User: The target is a PPOX class F420-dependent oxidoreductase from Actinomycetota: MAIYENQYVSITTYTKDGSEKNCPIWIVGLDNKELGFTTDSTSWKVRRISHTPRVELRPCDSRGNVVEGTEVVSGFARLVSGHEFQTVHDAVKAKYGFQFSLIVFLGGIKNFFRKVSSSSCGVIITVD

The starting antibody Fv, numbered sequentially along each chain, is: VH: QVQLVQSGAEVKKPGASVKVSCKASGYTFTSSDINWVRQAPRQGLEWMGMIAMVGRFRRYAQKFKDRVTMTRDTSTSTVYMELSSLRSEDTAVYYCARRRFDDLGYIIIDYWGQGTLVTVSS VL: DIVMTQTPLSLSVTPGQPASISCRSSESFDGSPGNSNLYWYLHKPGQPPQLLIYLVSNRYSGVPDRFSGSGSGTDFTLKISRVEAEDVGVYYCMQSSTTPLTFGGGTKVEIK

A model of the two together, with the target as the first chain:
Amino acid sequence: MAIYENQYVSITTYTKDGSEKNCPIWIVGLDNKELGFTTDSTSWKVRRISHTPRVELRPCDSRGNVVEGTEVVSGFARLVSGHEFQTVHDAVKAKYGFQFSLIVFLGGIKNFFRKVSSSSCGVIITVD
Amino acid sequence: QVQLVQSGAEVKKPGASVKVSCKASGYTFTSSDINWVRQAPRQGLEWMGMIAMVGRFRRYAQKFKDRVTMTRDTSTSTVYMELSSLRSEDTAVYYCARRRFDDLGYIIIDYWGQGTLVTVSS
Amino acid sequence: DIVMTQTPLSLSVTPGQPASISCRSSESFDGSPGNSNLYWYLHKPGQPPQLLIYLVSNRYSGVPDRFSGSGSGTDFTLKISRVEAEDVGVYYCMQSSTTPLTFGGGTKVEIK
């Protein structure tokens, strides 16, 4: 099962001194061994990727609890904008759009789009 | 300026182990990986493996897989390569080299240490 | 493993004359179209290897413009338009598309 086939993935990013930080993300597969996700451009993970681009990925539940027995996927992350951002954004919307529609239908997240679209950036990960 | 400073030359007997250090300075240590490459006398360059400076990723060339261990110490910005069960054909100059991504996502191996001569003789 | 084959094995050049070094890979580099992870290094006696060319044709910072790289598929070339005394050493091509990273056998460049 490819890493991008999971609903949620825990991304590990690192501080300059090597401390790991983990959070769950929505992940998509892109062409040519690349993965993508979108995130808040002001988040700590974006700052960490800016100086330490090596990241690790593990399947997780929606709360970020890692699934036991799964392999760690390692790669390099880069921040993207413009056309590359749009490519990642469209892939995320295509994969998670029905889940997103359900959340909107249940009246849960009217402001989610506004918040995400106003400060989002894309991240592309090249898998080792 | 970026520097990779390696430990001094060593003389070892067959069957022993050697541990070569590589101290990095002039850049954010955790932003890059370190490769190890060696050159035996009158021979070309041979890649031994690499270690990421964060996380668990390591990759060893199949030839060395059972004899090489690469470790790091982030607090001292130092990488180590240990080669065990030394043989005479392990006599070589051992180099560490920095591997990084550029702004466009391309891999560059740009700075090399000065090299460490390891001589294996009885 | 991808085998990198360099020719010639050595090259004796009159100062100011051009030199050309060939590197051939046993496989084309898989991956993104137009991206070949091929590199050229110069190893001078008593010094660590230094990067000259990355990604087939890009000169590394500080490398004189008399060095140029070209090629695609499995065939790659390093050219020195006018060889100078400081260019003496062994030149290596390297691929980084697949581990293990592999180097060509080297081309020794000497001044006549």

Model: Every structure and effect described here is computed, not measured, with designs compared by a score for the predicted interface.

User: What do F to Y at position 57 and F to I at position 101 do in VH?

Model: Predicted binding is improved, and this variant becomes the reference. VH Y57 still lies against target S74 and D128 but leaves R54, while VH I101 keeps target F76 and adds P53. Backbone hydrogen bonds with target K16 and Y14 are lost elsewhere, so the contacts do not readily explain the gain.

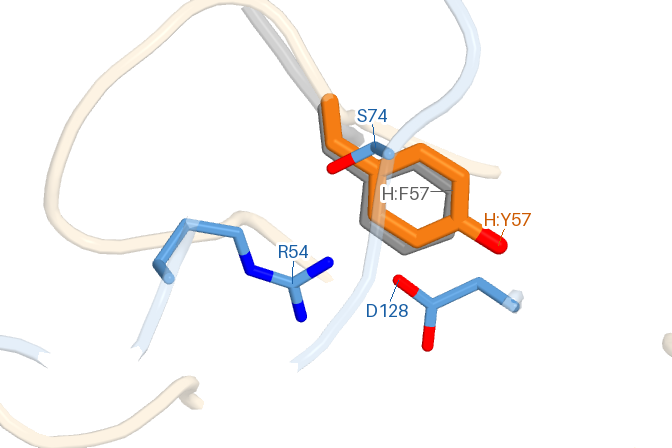
VH F to Y at position 57, old side chain gray and new orange, with target R54, S74 and D128 in blue. Only one of the repeated predictions is pictured each time, with dashes for its possible hydrogen bonds; the text follows the consensus of the predictions, so the two can differ.

User: What about T to R at position 30 and G to I at position 55 in VH?

Model: The pair is far inferior by the score. In the reference, VH T30 hydrogen-bonds to target T52, and VH G55 grazes target Y14 and E56. The variant cannot be placed reliably, so crowding by the larger side chains is only an inference.

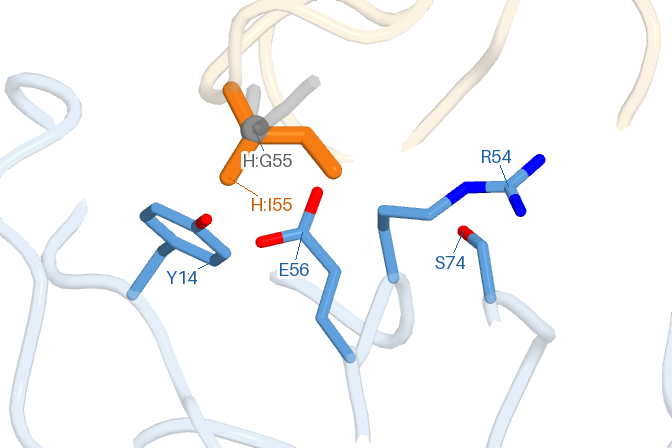
VH G to I at position 55, overlaid on the reference pose near target Y14 and E56.

User: And VH G to A at position 55 with VL S to G at position 97?

Model: Predicted binding is sharply reduced, leaving the pose uncertain. VL S97 only brushes target K33 in the reference. Even a methyl group may be too much at VH 55, though the new glycine could also loosen the VL loop.

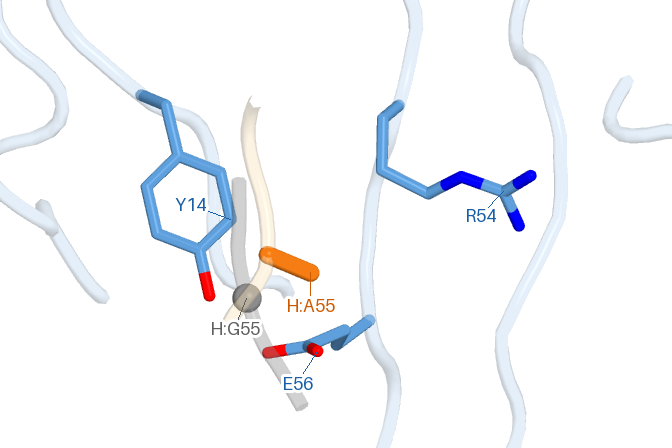
VH G to A at position 55, overlaid on the reference pose near target Y14, R54 and E56.

User: How do D to F at position 33 and V to I at position 54 fare in VH?

Model: They are much inferior by the score. Phenylalanine cannot keep the salt bridge from VH D33 to target R54, and isoleucine may overfill the space VH V54 occupies against target Y14, T52 and R54. The new contacts are unresolved.

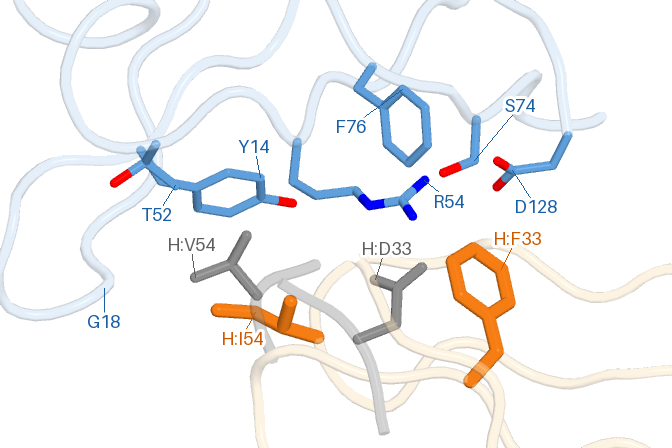
VH V to I at position 54 and D to F at position 33, with target Y14, T52, R54 and F76.

User: The next step is A to E at position 52 and I to V at position 107 in VH.

Model: Predicted binding is greatly reduced, with no dependable pose. VH A52 rests on target R54, and VH I107 on target F76. Glutamate complements arginine in charge but may not fit here, while valine offers the aromatic ring less surface.

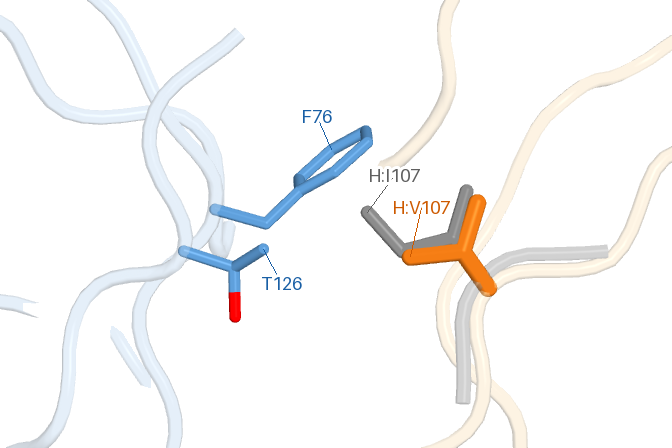
VH I to V at position 107, overlaid on the reference pose near target F76 and T126.

User: What follows from G to Y at position 55 and R to N at position 99 in VH?

Model: By the score, this is far inferior. VH R99 forms a salt bridge with target D128, despite lying near the positive target R54. Asparagine gives up that pairing, and tyrosine adds bulk, but neither can be located with confidence.

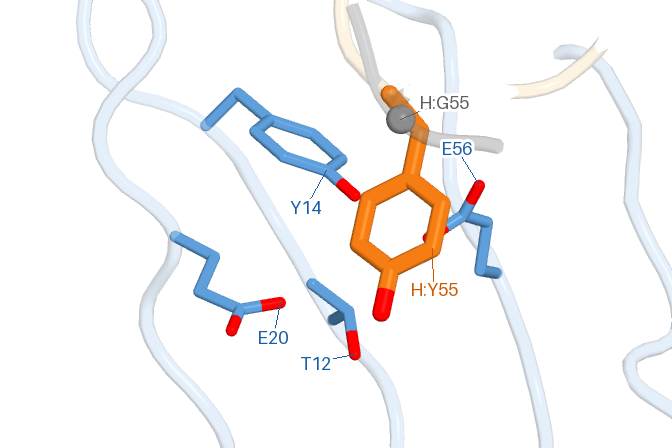
VH G to Y at position 55, overlaid on the reference pose near target Y14 and E56.

User: What about VH I to L at position 101 with VL S to R at position 32?

Model: This variant is superior by the score and becomes the reference. VH L101 retains target P53 and F76. VL S32 has no steady partner, whereas its replacement approaches the like-charged target R78, and VH R56 loses its salt bridge and hydrogen bond to target E56. Leucine may fit the nonpolar patch better, but the contacts leave the gain unexplained.

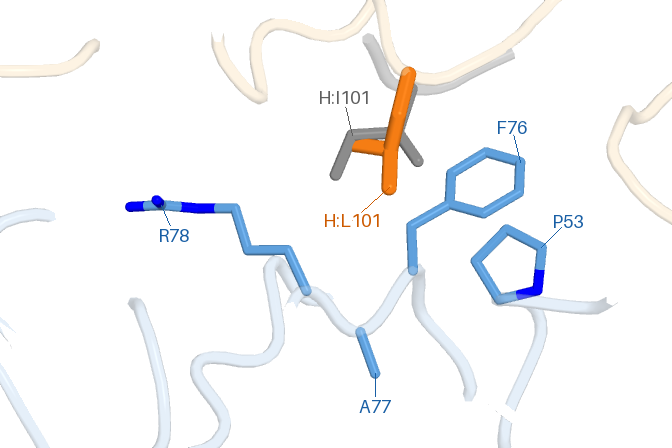
VH I to L at position 101, with target P53, F76 and R78.

User: And D to F at position 33 with G to R at position 55 in VH?

Model: Predicted binding is heavily reduced, and no clear pose emerges. VH D33, which pairs with target R54 and rests on F76, is again removed, while a long side chain replaces glycine. Either substitution could be responsible.

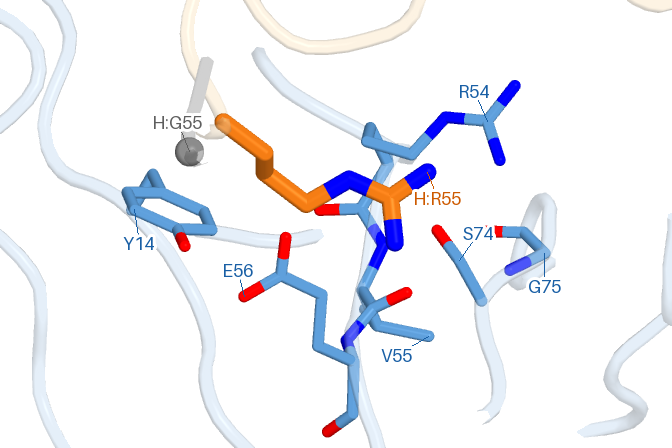
VH G to R at position 55, overlaid on the reference pose near target Y14, R54 and E56.

User: What do T to F at position 28 and T to L at position 30 do in VH?

Model: Predicted binding is improved, and both join the reference. Where VH T28 just reaches target H51, F28 lies against both H51 and K16. VH L30 trades threonine's hydrogen bond to target T52 for light contact with that residue and target T15 through G18. Elsewhere, VH Y57 gains target R54 and VH L101 gains target R78. The broad ring at VH 28 plausibly helps, though its effect is not isolated.

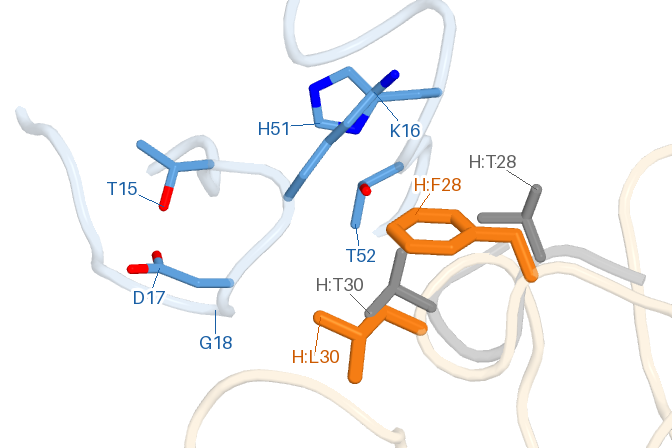
VH T to L at position 30 and T to F at position 28, with target K16, H51 and T52.

User: How about R to M at position 99 and G to E at position 105 in VH?

Model: The result is far inferior by the score, and its placement is doubtful. Methionine cannot form the salt bridge to target D128. VH G105 skims target R78, so glutamate looks complementary, but the loop may need glycine's flexibility.

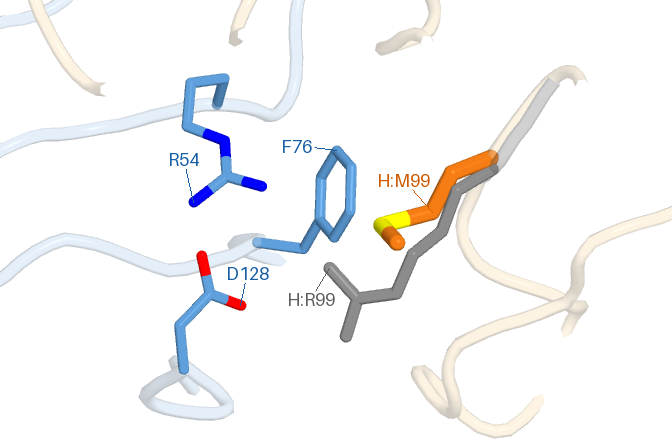
VH R to M at position 99, overlaid on the reference pose near target R54, F76 and D128.

User: The next step is R to H at position 56 and Y to D at position 57 in VH.

Model: Predicted binding is strongly reduced. VH R56 has only marginal contact with target E56, but VH Y57 covers target R54, S74 and D128. Aspartate removes that ring and may repel D128, although there is no reliable pose to confirm it.

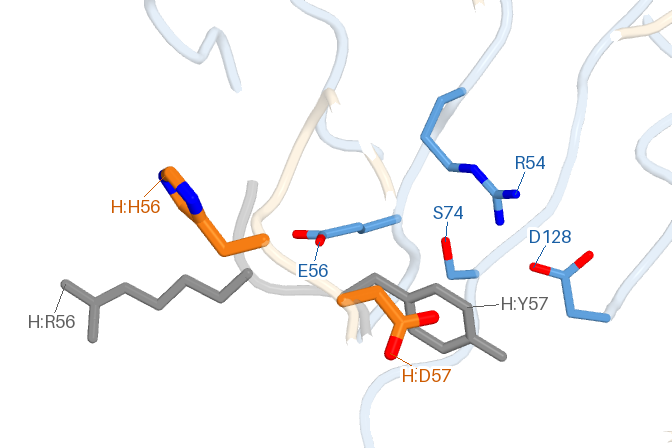
VH Y to D at position 57 and R to H at position 56, overlaid on the reference pose near target R54, E56 and D128.

User: What about V to F at position 54 and G to I at position 55 in VH?

Model: These are much inferior by the score, with no settled pose. Both add bulk beside target Y14, where valine sits snugly and glycine makes only faint contact, suggesting that this loop has little spare room.

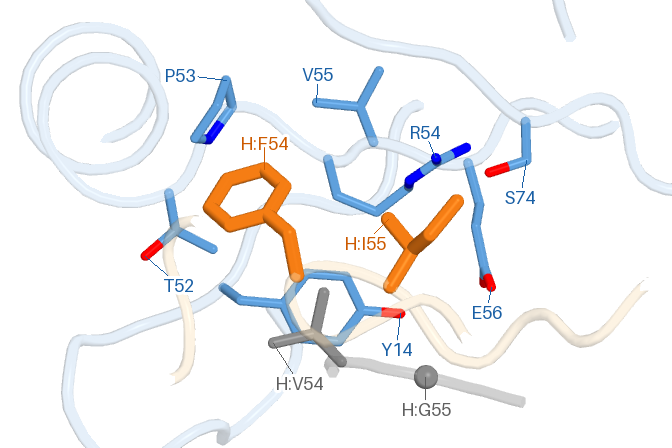
VH V to F at position 54 and G to I at position 55, overlaid on the reference pose near target Y14, T52 and R54.

User: And VH R to L at position 99 with VL T to H at position 98?

Model: Predicted binding is reduced by a wide margin, and the new contacts are uncertain. VL T98 hardly meets target K33. Leucine, like asparagine and methionine at VH 99, lacks the charge to pair with target D128, a plausible common cause.

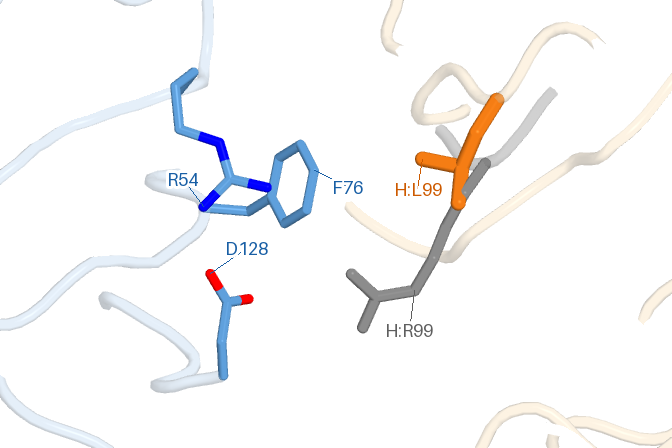
VH R to L at position 99, with target R54, F76 and D128.

User: What happens with VH L to E at position 101 and VL R to L at position 32?

Model: That variant is far inferior by the score and lacks a trustworthy pose. VH L101 leans on target P53 and R78, and burying a charge there may be costly. Removing the possible repulsion between VL R32 and target R78 does not rescue the pair.

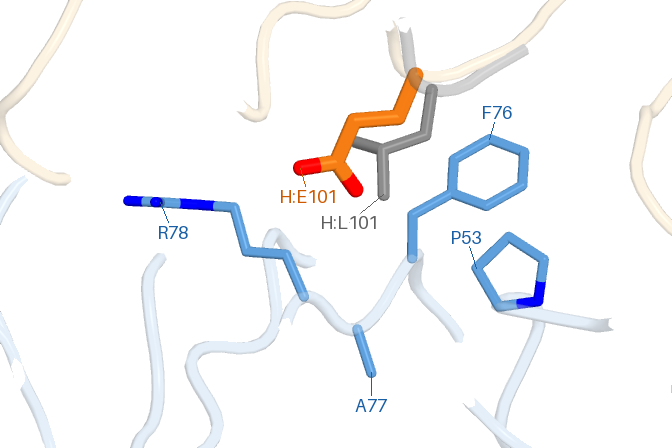
VH L to E at position 101, overlaid on the reference pose near target P53, F76 and R78.

User: Which design ranks highest, and what does this target want?

Model: The design carrying VH F28, L30, Y57 and L101 with VL R32 is far superior to the start by the score, and its interface is confidently predicted: VH: QVQLVQSGAEVKKPGASVKVSCKASGYFFLSSDINWVRQAPRQGLEWMGMIAMVGRYRRYAQKFKDRVTMTRDTSTSTVYMELSSLRSEDTAVYYCARRRLDDLGYIIIDYWGQGTLVTVSS VL: DIVMTQTPLSLSVTPGQPASISCRSSESFDGRPGNSNLYWYLHKPGQPPQLLIYLVSNRYSGVPDRFSGSGSGTDFTLKISRVEAEDVGVYYCMQSSTTPLTFGGGTKVEIK

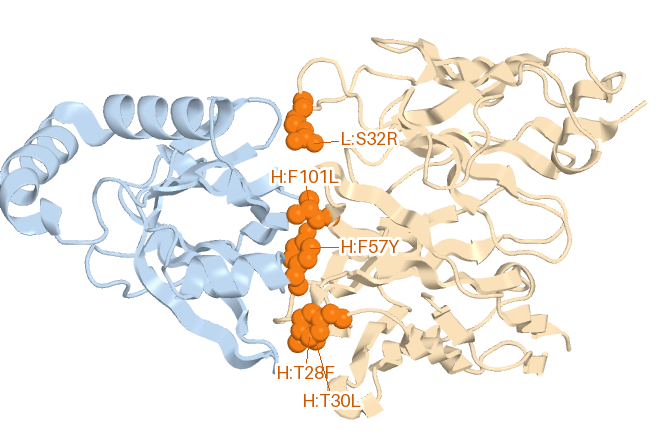
The final complex, target pale blue and binder pale orange, with side chains that differ from the start as orange spheres.

Substitutions come in pairs throughout, so individual preferences are inferred. The predictions favor aromatic rings at VH 28, against target K16 and H51, and at VH 57, against target R54, S74 and D128. They favor aliphatic side chains at VH 101, on target P53 and R78, and at VH 107, on target F76 and T126. They also favor keeping the salt bridges from VH D33 to target R54 and from VH R99 to target D128. VL G31 and S97 add backbone hydrogen bonds to target N32 and K33.

By the same predictions, the changes to avoid are enlarging VH A52, V54 or G55, removing the charge at VH 33 or 99, and placing acidic side chains at VH 57 or 101.